# Reshaping a minibinder against a MIP18 family-like domain

The surface this binder covers is made of helices and the loops beside them. It offers tyrosine rings, prolines and aliphatic side chains, with charged residues scattered among them. It belongs to our target, a MIP18 family-like domain-containing protein from Thermodesulfobacteriota.

Target sequence: MQALENLIIQALSKVIDPATGIDVIRMRLIPDANMDKEGNVKIVFRPSSPVCPLAYKLAYDIKRAIKDIEGVKSVAIKVEGFRDAKKLETILGEI

The starting minibinder, 66 residues long: SLSLKSVEELYKIFKRYAKEFREEIEEAKKSGKSKKEIRAIEELLELMIEEFEEFAEEYERLRRQQ

Co-folded model of the target and the binder:
């Protein structure tokens, strides 16, 4: 459990919020993350602003970073605190 | 609240991200990703552009009121 979540943290530490130059983990943009033993990952993404136009790319980069972890079978991203959260979640579900 | 310098930095980031999205779309096509996945990435880019255009229009409106 702890070792699997450390893989998620390590991968997301490479995703940089370009407005600050600080990774999304340090920025607290990922309030929750877990992976089960079968490699199903669930992430919560909370953008720094409900109207940030860059949130779409950050969400994409987050999903790509997690999908590239060895052993990951699926990635579900819940979006919080964003104007079009459900639309973004639906689109991310196809990637 | 946004300064003019902050808007200029966001334009720079936006252009880089738009280029990156276009590259990801081309890579998905070359690697044979499904039509639905390619369309989803295209839709993310379109939404980012639309949101950025709204942001830019609102900033210009506020700037003119000064």
């Amino acid at each position: 459990m702890q070792a699997l979540e450390n893989l998620i943290i390590q991968a997301l530490s490479k995703v940089i919020d370009p407005a600050t130059g600080i990774d999304v983990i340090r920025m607290r943009l990922i309030p929750d993350a877990n992976m089960d033993k079968e490699g199903n990952v669930k992430i919560v993404f909370r953008p720094s602003s409900p109207v940030c136009p860059l949130a779409y790319k950050l969400a994409y980069d987050i999903k790509r970073a997690i999908k590239d972890i060895e052993g990951v079978k699926s990635v579900a991203i819940k979006v919080e605190g964003f104007r079009d959260a459900k639309k973004l979640e639906t689109i991310l579900g196809e990637i | 609240s946004l300064s003019l310098k902050s808007v200029e930095e966001l334009y720079k980031i936006f252009k880089r991200y738009a280029k990156e999205f276009r590259e990801e779309i081309e890579e998905a096509k070359k690697s044979g990703k499904s039509k639905k996945e390619i369309r989803a990435i295209e839709e993310l880019l379109e939404l980012m552009i639309e949101e950025f255009e709204e942001f830019a229009e609102e900033y210009e409106r506020l700037r003119r009121q000064q």

The binder lays two helices across this surface. Helix 1 runs past target P18, L54, K57 and Y60, while helix 2 reaches from target I95 and I91 to target Y56, P53 and R83. Residues not marked as the target's belong to the binder.

Every structure here is a computer prediction, and every outcome is calculated from its interface, not measured. Each variant is made from the running best, initially the starting design.

## E20K, F21M and I41L

What happens if E20K reverses a charge, F21M removes a ring and I41L moves a branch point? The result is a large predicted loss. E20 formed a salt bridge with target K57, whereas K20 finds no lasting partner. F21 lay against target Y56, K57 and Y60, but methionine only grazes the last of these. L41 keeps the old contacts with target Y60 and I95, so suspicion falls on the two helix 1 mutations, though neither is isolated here.

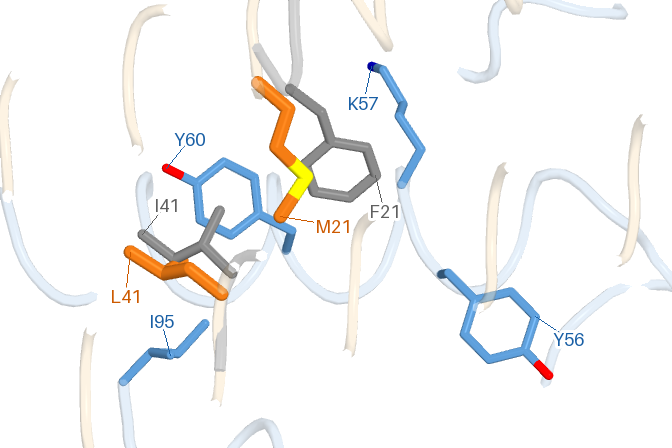
I41L and F21M near target Y56, K57, Y60 and I95, with old side chains in gray, new ones in orange and target residues in blue. Dashes in these pictures mark polar contacts in a single prediction; the discussion ignores those that don't recur across predictions.

## E24A, K36R and E51Q

How does the design respond when E24A and E51Q remove two acids and K36R exchanges one base for another? Predicted binding is improved, and this variant becomes the running best.

E51 formed a salt bridge with target R83 but sat near the like charge of target D84. Neutral Q51 avoids that repulsion, and its amide can donate hydrogen bonds as well as accept them. It bonds to the backbone of target V51 and C52, as well as to target Y56 and R83. R36 forms a salt bridge with target E94, which lysine hardly reached. A24 gives up a hydrogen bond to target Y60 but still rests against it. Any of the three may contribute, and all are carried forward.

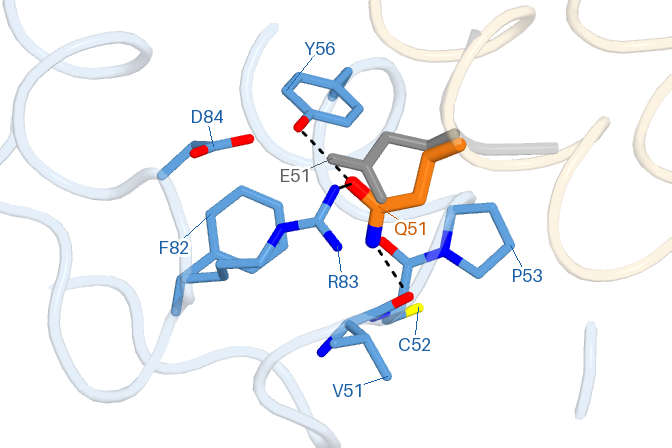
E51Q among target V51, C52, P53, Y56, R83 and D84.

## Y17E, E20H and L47I

What do Y17E and E20H on helix 1 do together with L47I on helix 2? Predicted binding is essentially unchanged, so the running best stays. H20 loses the salt bridge to target K57, but E17, about a helical turn away, forms one instead. The acid has in effect moved, which may explain the even result. I47 meets target Y56 and K87 as leucine did.

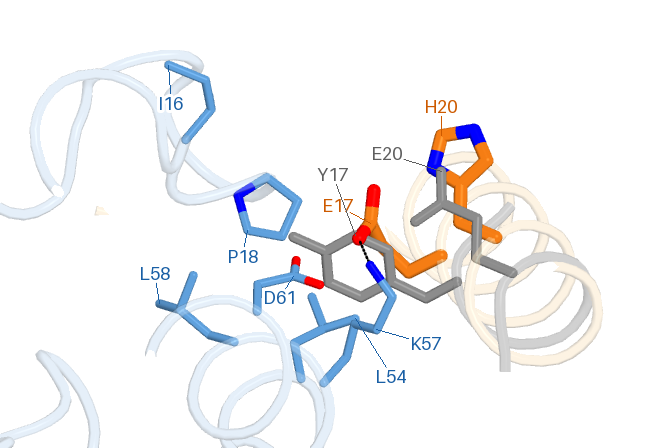
Y17E and E20H beside target P18, L54, K57 and D61.

## F14H

Does it matter if F14H puts a more polar ring into helix 1? The mutation is predicted to be tolerated, but it is not kept. Neither ring holds a consistent contact with the target, which probably explains the indifference. Elsewhere, Q51 loses its hydrogen bond to target Y56 at no apparent cost.

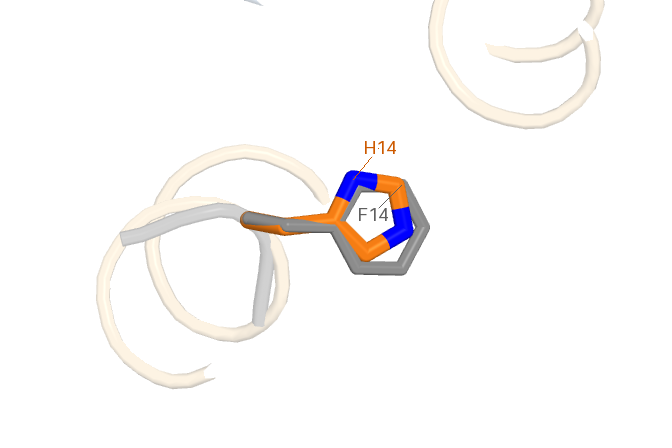
F14H, with no target residue near enough to draw.

## F21V, E43A and Q51W

Suppose F21V and E43A shrink two side chains while Q51W enlarges another: what follows? This variant is predicted to bind far more weakly. V21 reaches target K57 but no longer the tyrosines, target Y56 and Y60. W51 spreads onto target F82 and D84, yet retains only the hydrogen bond to the backbone of target C52. A43 still touches target I91. Lost aromatic packing and lost hydrogen bonds are both plausible causes.

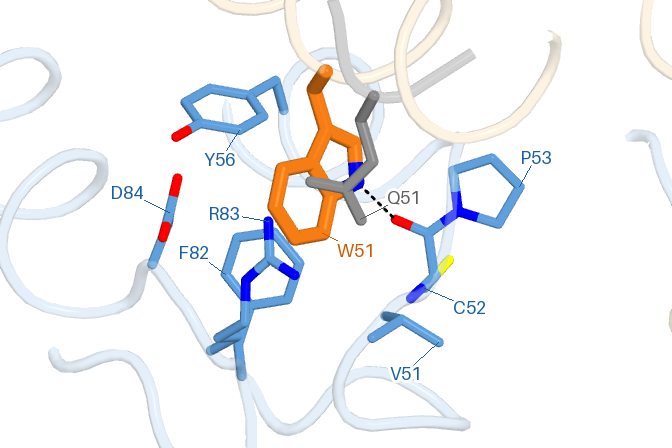
Q51W among target V51, C52, P53, Y56, F82, R83 and D84.

## Y17A

What comes of cutting a tyrosine back to a methyl group with Y17A? Predicted binding stays about the same, and the running best keeps its tyrosine. The ring covered target P18, L54 and K57, while alanine reaches only target K57. A side chain can evidently cover a good deal of surface without adding much to the prediction.

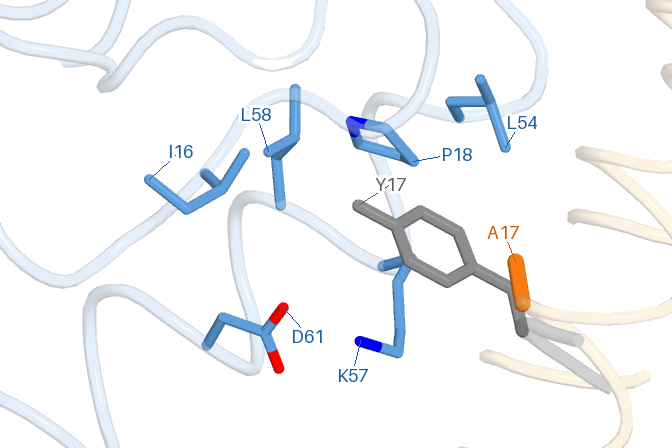
Y17A facing target P18, L54 and K57.

## E20K

And what does E20K do alone? It reduces predicted binding. The salt bridge to target K57 disappears, and the new lysine only brushes that residue. A positive side chain is a poor partner for another lysine, and here no acid at position 17 can take over the pairing, a likely reason for the loss.

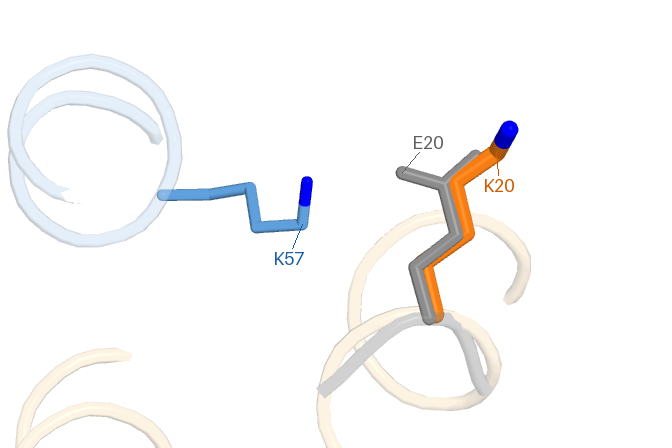
E20K next to target K57.

## F52W

How does the design fare when F52W enlarges a ring on helix 2? It is predicted to bind more tightly, and W52 joins the running best. Both rings lie against target P53, so no new partner explains the gain. Proline stacks well on aromatic faces, and the broader indole may cover it better. That reason is an inference, but the gain belongs to this single mutation.

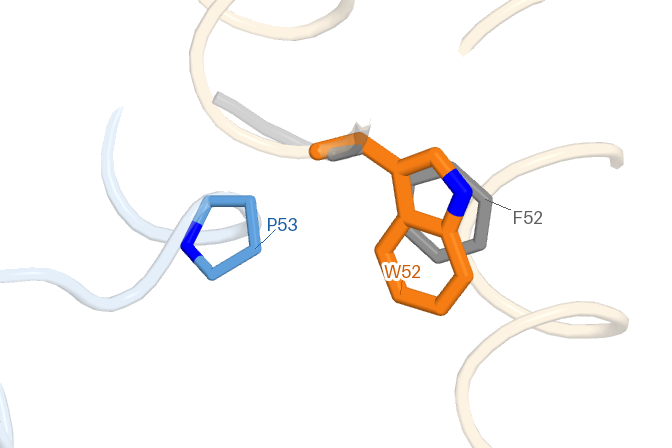
F52W beside target P53.

## E43M

What if E43M trades an acid for a hydrophobic chain? Predicted binding holds level, and E43 stays. Either side chain leans on target I91. Glutamate has methylene groups of its own, and these may supply all the packing this spot rewards.

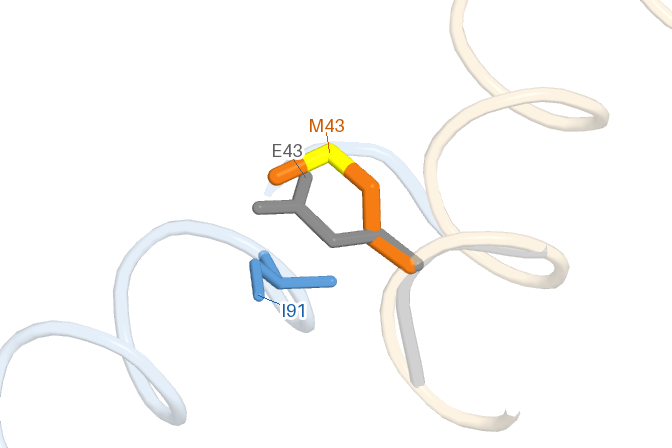
E43M beside target I91.

## E20D, F21Y and E43D

Where do we end up if E20D and E43D shorten two acids and F21Y adds a hydroxyl? Predicted binding is much weaker. The binder can no longer be placed reliably, so there are no new contacts to interpret. F21 sat among target Y56, K57 and Y60, where a hydroxyl might be hard to accommodate, and a shorter acid might pair less well with target K57. Both ideas remain conjecture.

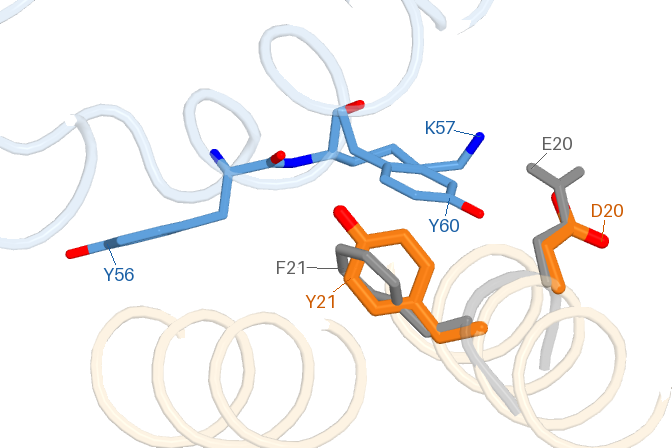
F21Y and E20D with target Y56, K57 and Y60.

## L10K, A40R and L44Y

What is the effect of adding positive charges through L10K and A40R, and a ring through L44Y? The combination is predicted to be severely damaging, and again the binder's position is uncertain. Previously, L10 only skimmed the target, A40 faced target I95, and L44 nestled among target Y60, I91 and I95. Crowding at positions 40 and 44 is a reasonable guess.

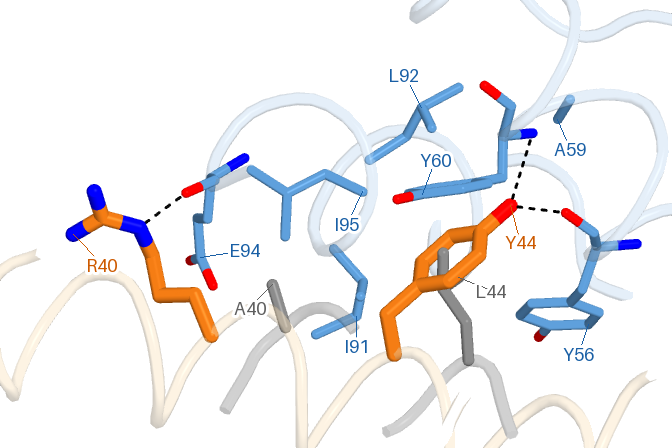
L44Y and A40R with target Y56, Y60, I91, E94 and I95.

## Y17H

What would you expect from Y17H, which exchanges one ring for another? It brings a large predicted loss. Histidine keeps target P18 and K57 but lets go of target L54, and nearby E20 stops packing against target K57. Alanine also lost target L54 and was tolerated, so that contact cannot be the whole explanation. Histidine may disturb its neighbours, but the contacts do not account for so large an effect.

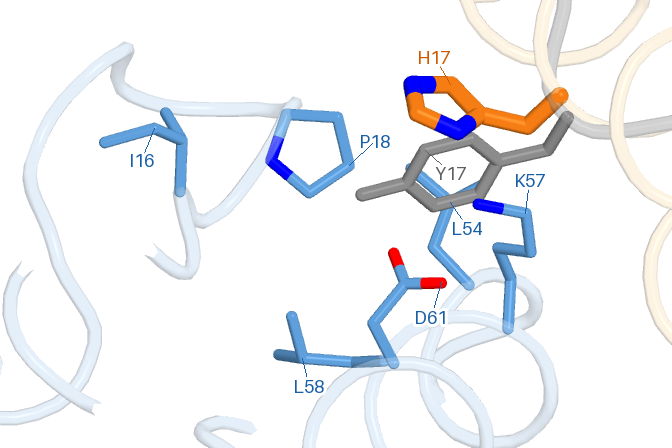
Y17H near target P18, L54, K57 and D61.

## E20A, I41V and E54Q

How does removing two charges with E20A and E54Q play out alongside the trim of I41V? Predicted binding is weaker. A20 cannot form the salt bridge to target K57, and Q54 replaces a salt bridge to target R83 with a hydrogen bond. V41 still meets target Y60 and I95, while Q51 loses its bond to target Y56. The missing charge pairs are likely contributors, in keeping with E20K.

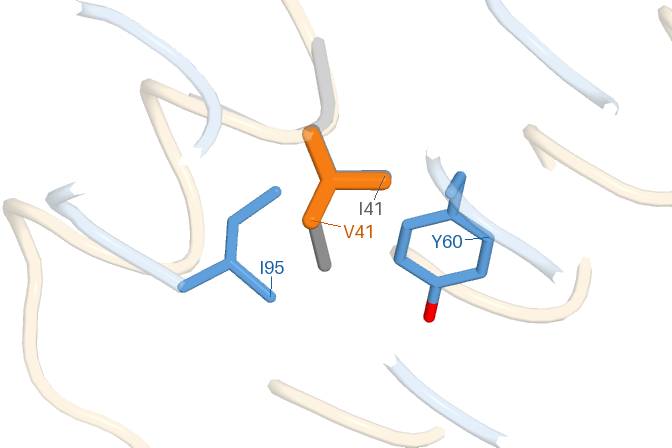
I41V beside target Y60 and I95.

## E37I, E43D and F55M

What do E37I, E43D and F55M, spread along helix 2, add up to? They leave predicted binding about where it was, and none is adopted. I37 gives up glutamate's contact with target I95 and scarcely reaches target E94. D43 still touches target I91, and M55 takes the ring's place against target P53. These positions seem permissive, at least in combination.

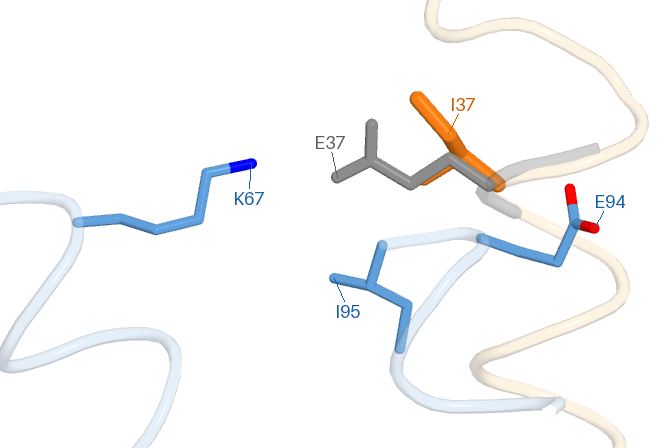
E37I near target K67, E94 and I95.

## A40W

What happens when A40W replaces a methyl group with the largest side chain? Predicted binding is sharply reduced. Alanine sat against target I95, whereas tryptophan lies on target I91 and E94. Neighbouring I41 loses target I95 too, suggesting that the bulk holds this part of helix 2 away from its usual seat.

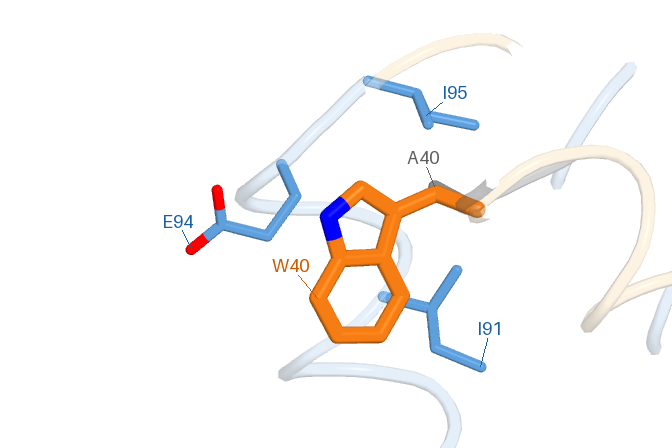
A40W with target I91, E94 and I95.

## Y17H, Q51L and F55M

How does Y17H behave in the company of Q51L and F55M? This variant shows a predicted loss, though a smaller one than Y17H alone. L51 keeps glutamine's packing and adds target F82, but its side chain cannot hydrogen bond to target Y56 or the backbone of target V51. M55 shifts from target P53 to target V51, and H17 now retains target L54. Because histidine can be costly by itself, we cannot assign the loss to L51.

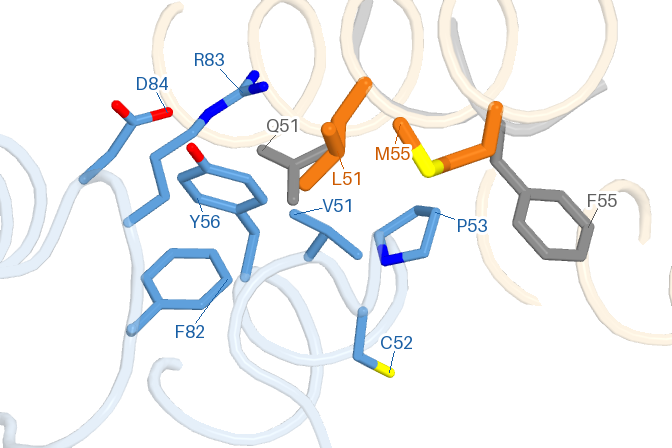
Q51L and F55M near target V51, P53, Y56 and F82.

## F14L, I41W and L47Y

What if F14L removes a ring from helix 1 while I41W and L47Y add rings to helix 2? Predicted binding falls steeply, and no dependable arrangement of the complex emerges. I41 had fitted against target Y60 and I95, and L47 against target Y56 and K87, while F14 was marginal. The larger rings may overfill those sites, though no new contacts are available to confirm it.

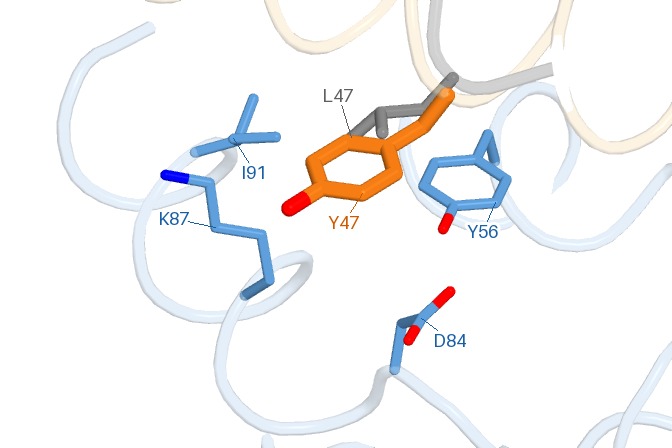
L47Y with target Y56, D84, K87 and I91.

## E50A

Does taking an acid off helix 2 with E50A make a difference? There is no appreciable predicted gain or loss, and the running best stands. Neither glutamate nor alanine maintains contact with the target here, so the mutation probably has little interface to alter.

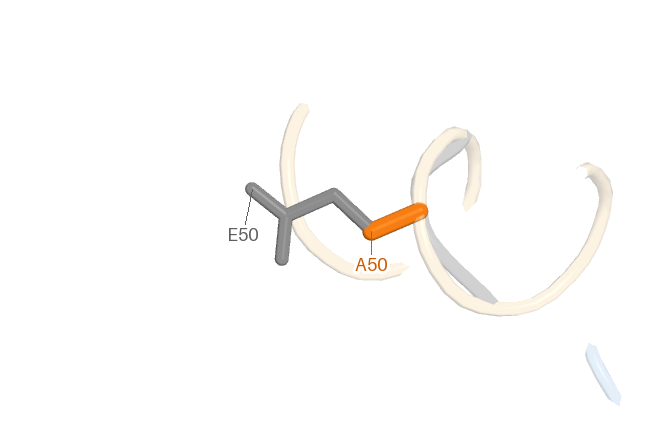
E50A, with no target residue within drawing distance.

## F14L, E20D and A40V

What results from the modest size changes of F14L, E20D and A40V? Together they are predicted to be highly damaging. Locally, little looks amiss: L14 meets target P53 and L54, D20 keeps the salt bridge to target K57, and V40 adds target I91 and E94. Elsewhere, however, F21 loses target Y56, A24 loses target Y60, and I41 loses target I95. That last change echoes A40W and suggests that even valine may displace the helix, although its effect is not isolated.

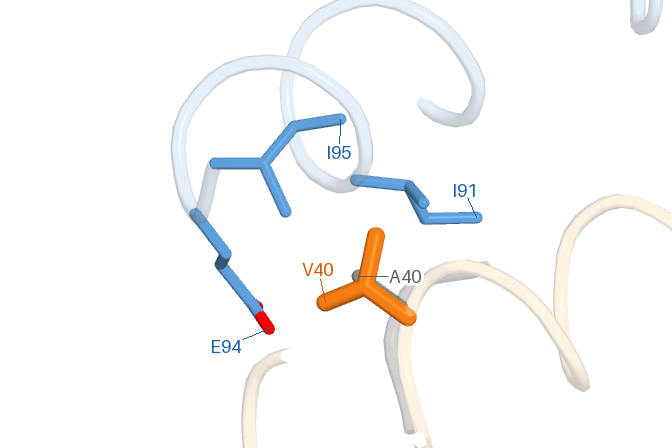
A40V beside target I91, E94 and I95.

## The design with E24A, K36R, E51Q and F52W

The overall best carries these four mutations. It is predicted to bind more tightly than the starting design, and its interface is modelled with confidence.

Final sequence: SLSLKSVEELYKIFKRYAKEFREAIEEAKKSGKSKREIRAIEELLELMIEQWEEFAEEYERLRRQQ

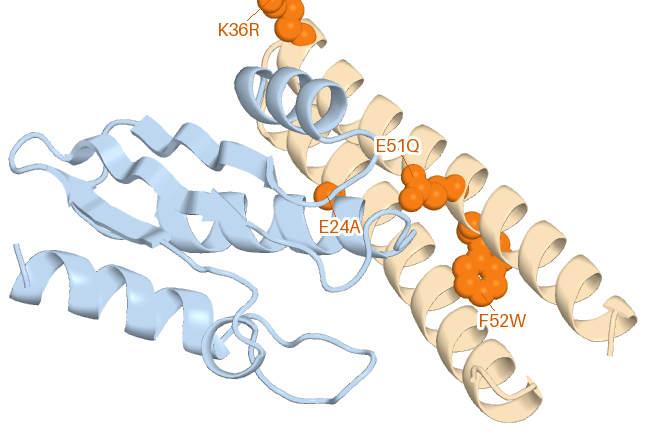
The whole final complex, with the target in pale blue, the binder in pale orange and the side chains that differ from the start as orange spheres.

So what does this target want from a binder? The predictions favor a closely fitted hydrophobic centre, with F21 against target Y56 and Y60, and aliphatic I41, L44, L47 and M48 along the patch formed by those tyrosines and target I91 and I95. Evidence for these residues comes from contacts and combined mutations, so their individual shares are unknown. Beside target I95, the predictions favor a small residue at position 40, as every variant that enlarged it did far worse.

At the loop around target P53, they favor tryptophan over phenylalanine at position 52. Glutamine at 51 offers hydrogen bonding to that loop's backbone, although its benefit is seen only together with A24 and R36. Among the charges, the predictions favor an acid within reach of target K57, supplied here by E20. The best design also pairs E54 with target R83 and R36 with target E94.

Positions 43 and 50 appear forgiving, and position 17 accepts alanine. The predictions weigh against histidine at 17, against leaving target K57 without an acidic partner, and against combinations that replace F21 or put large rings at 41, 44 or 47.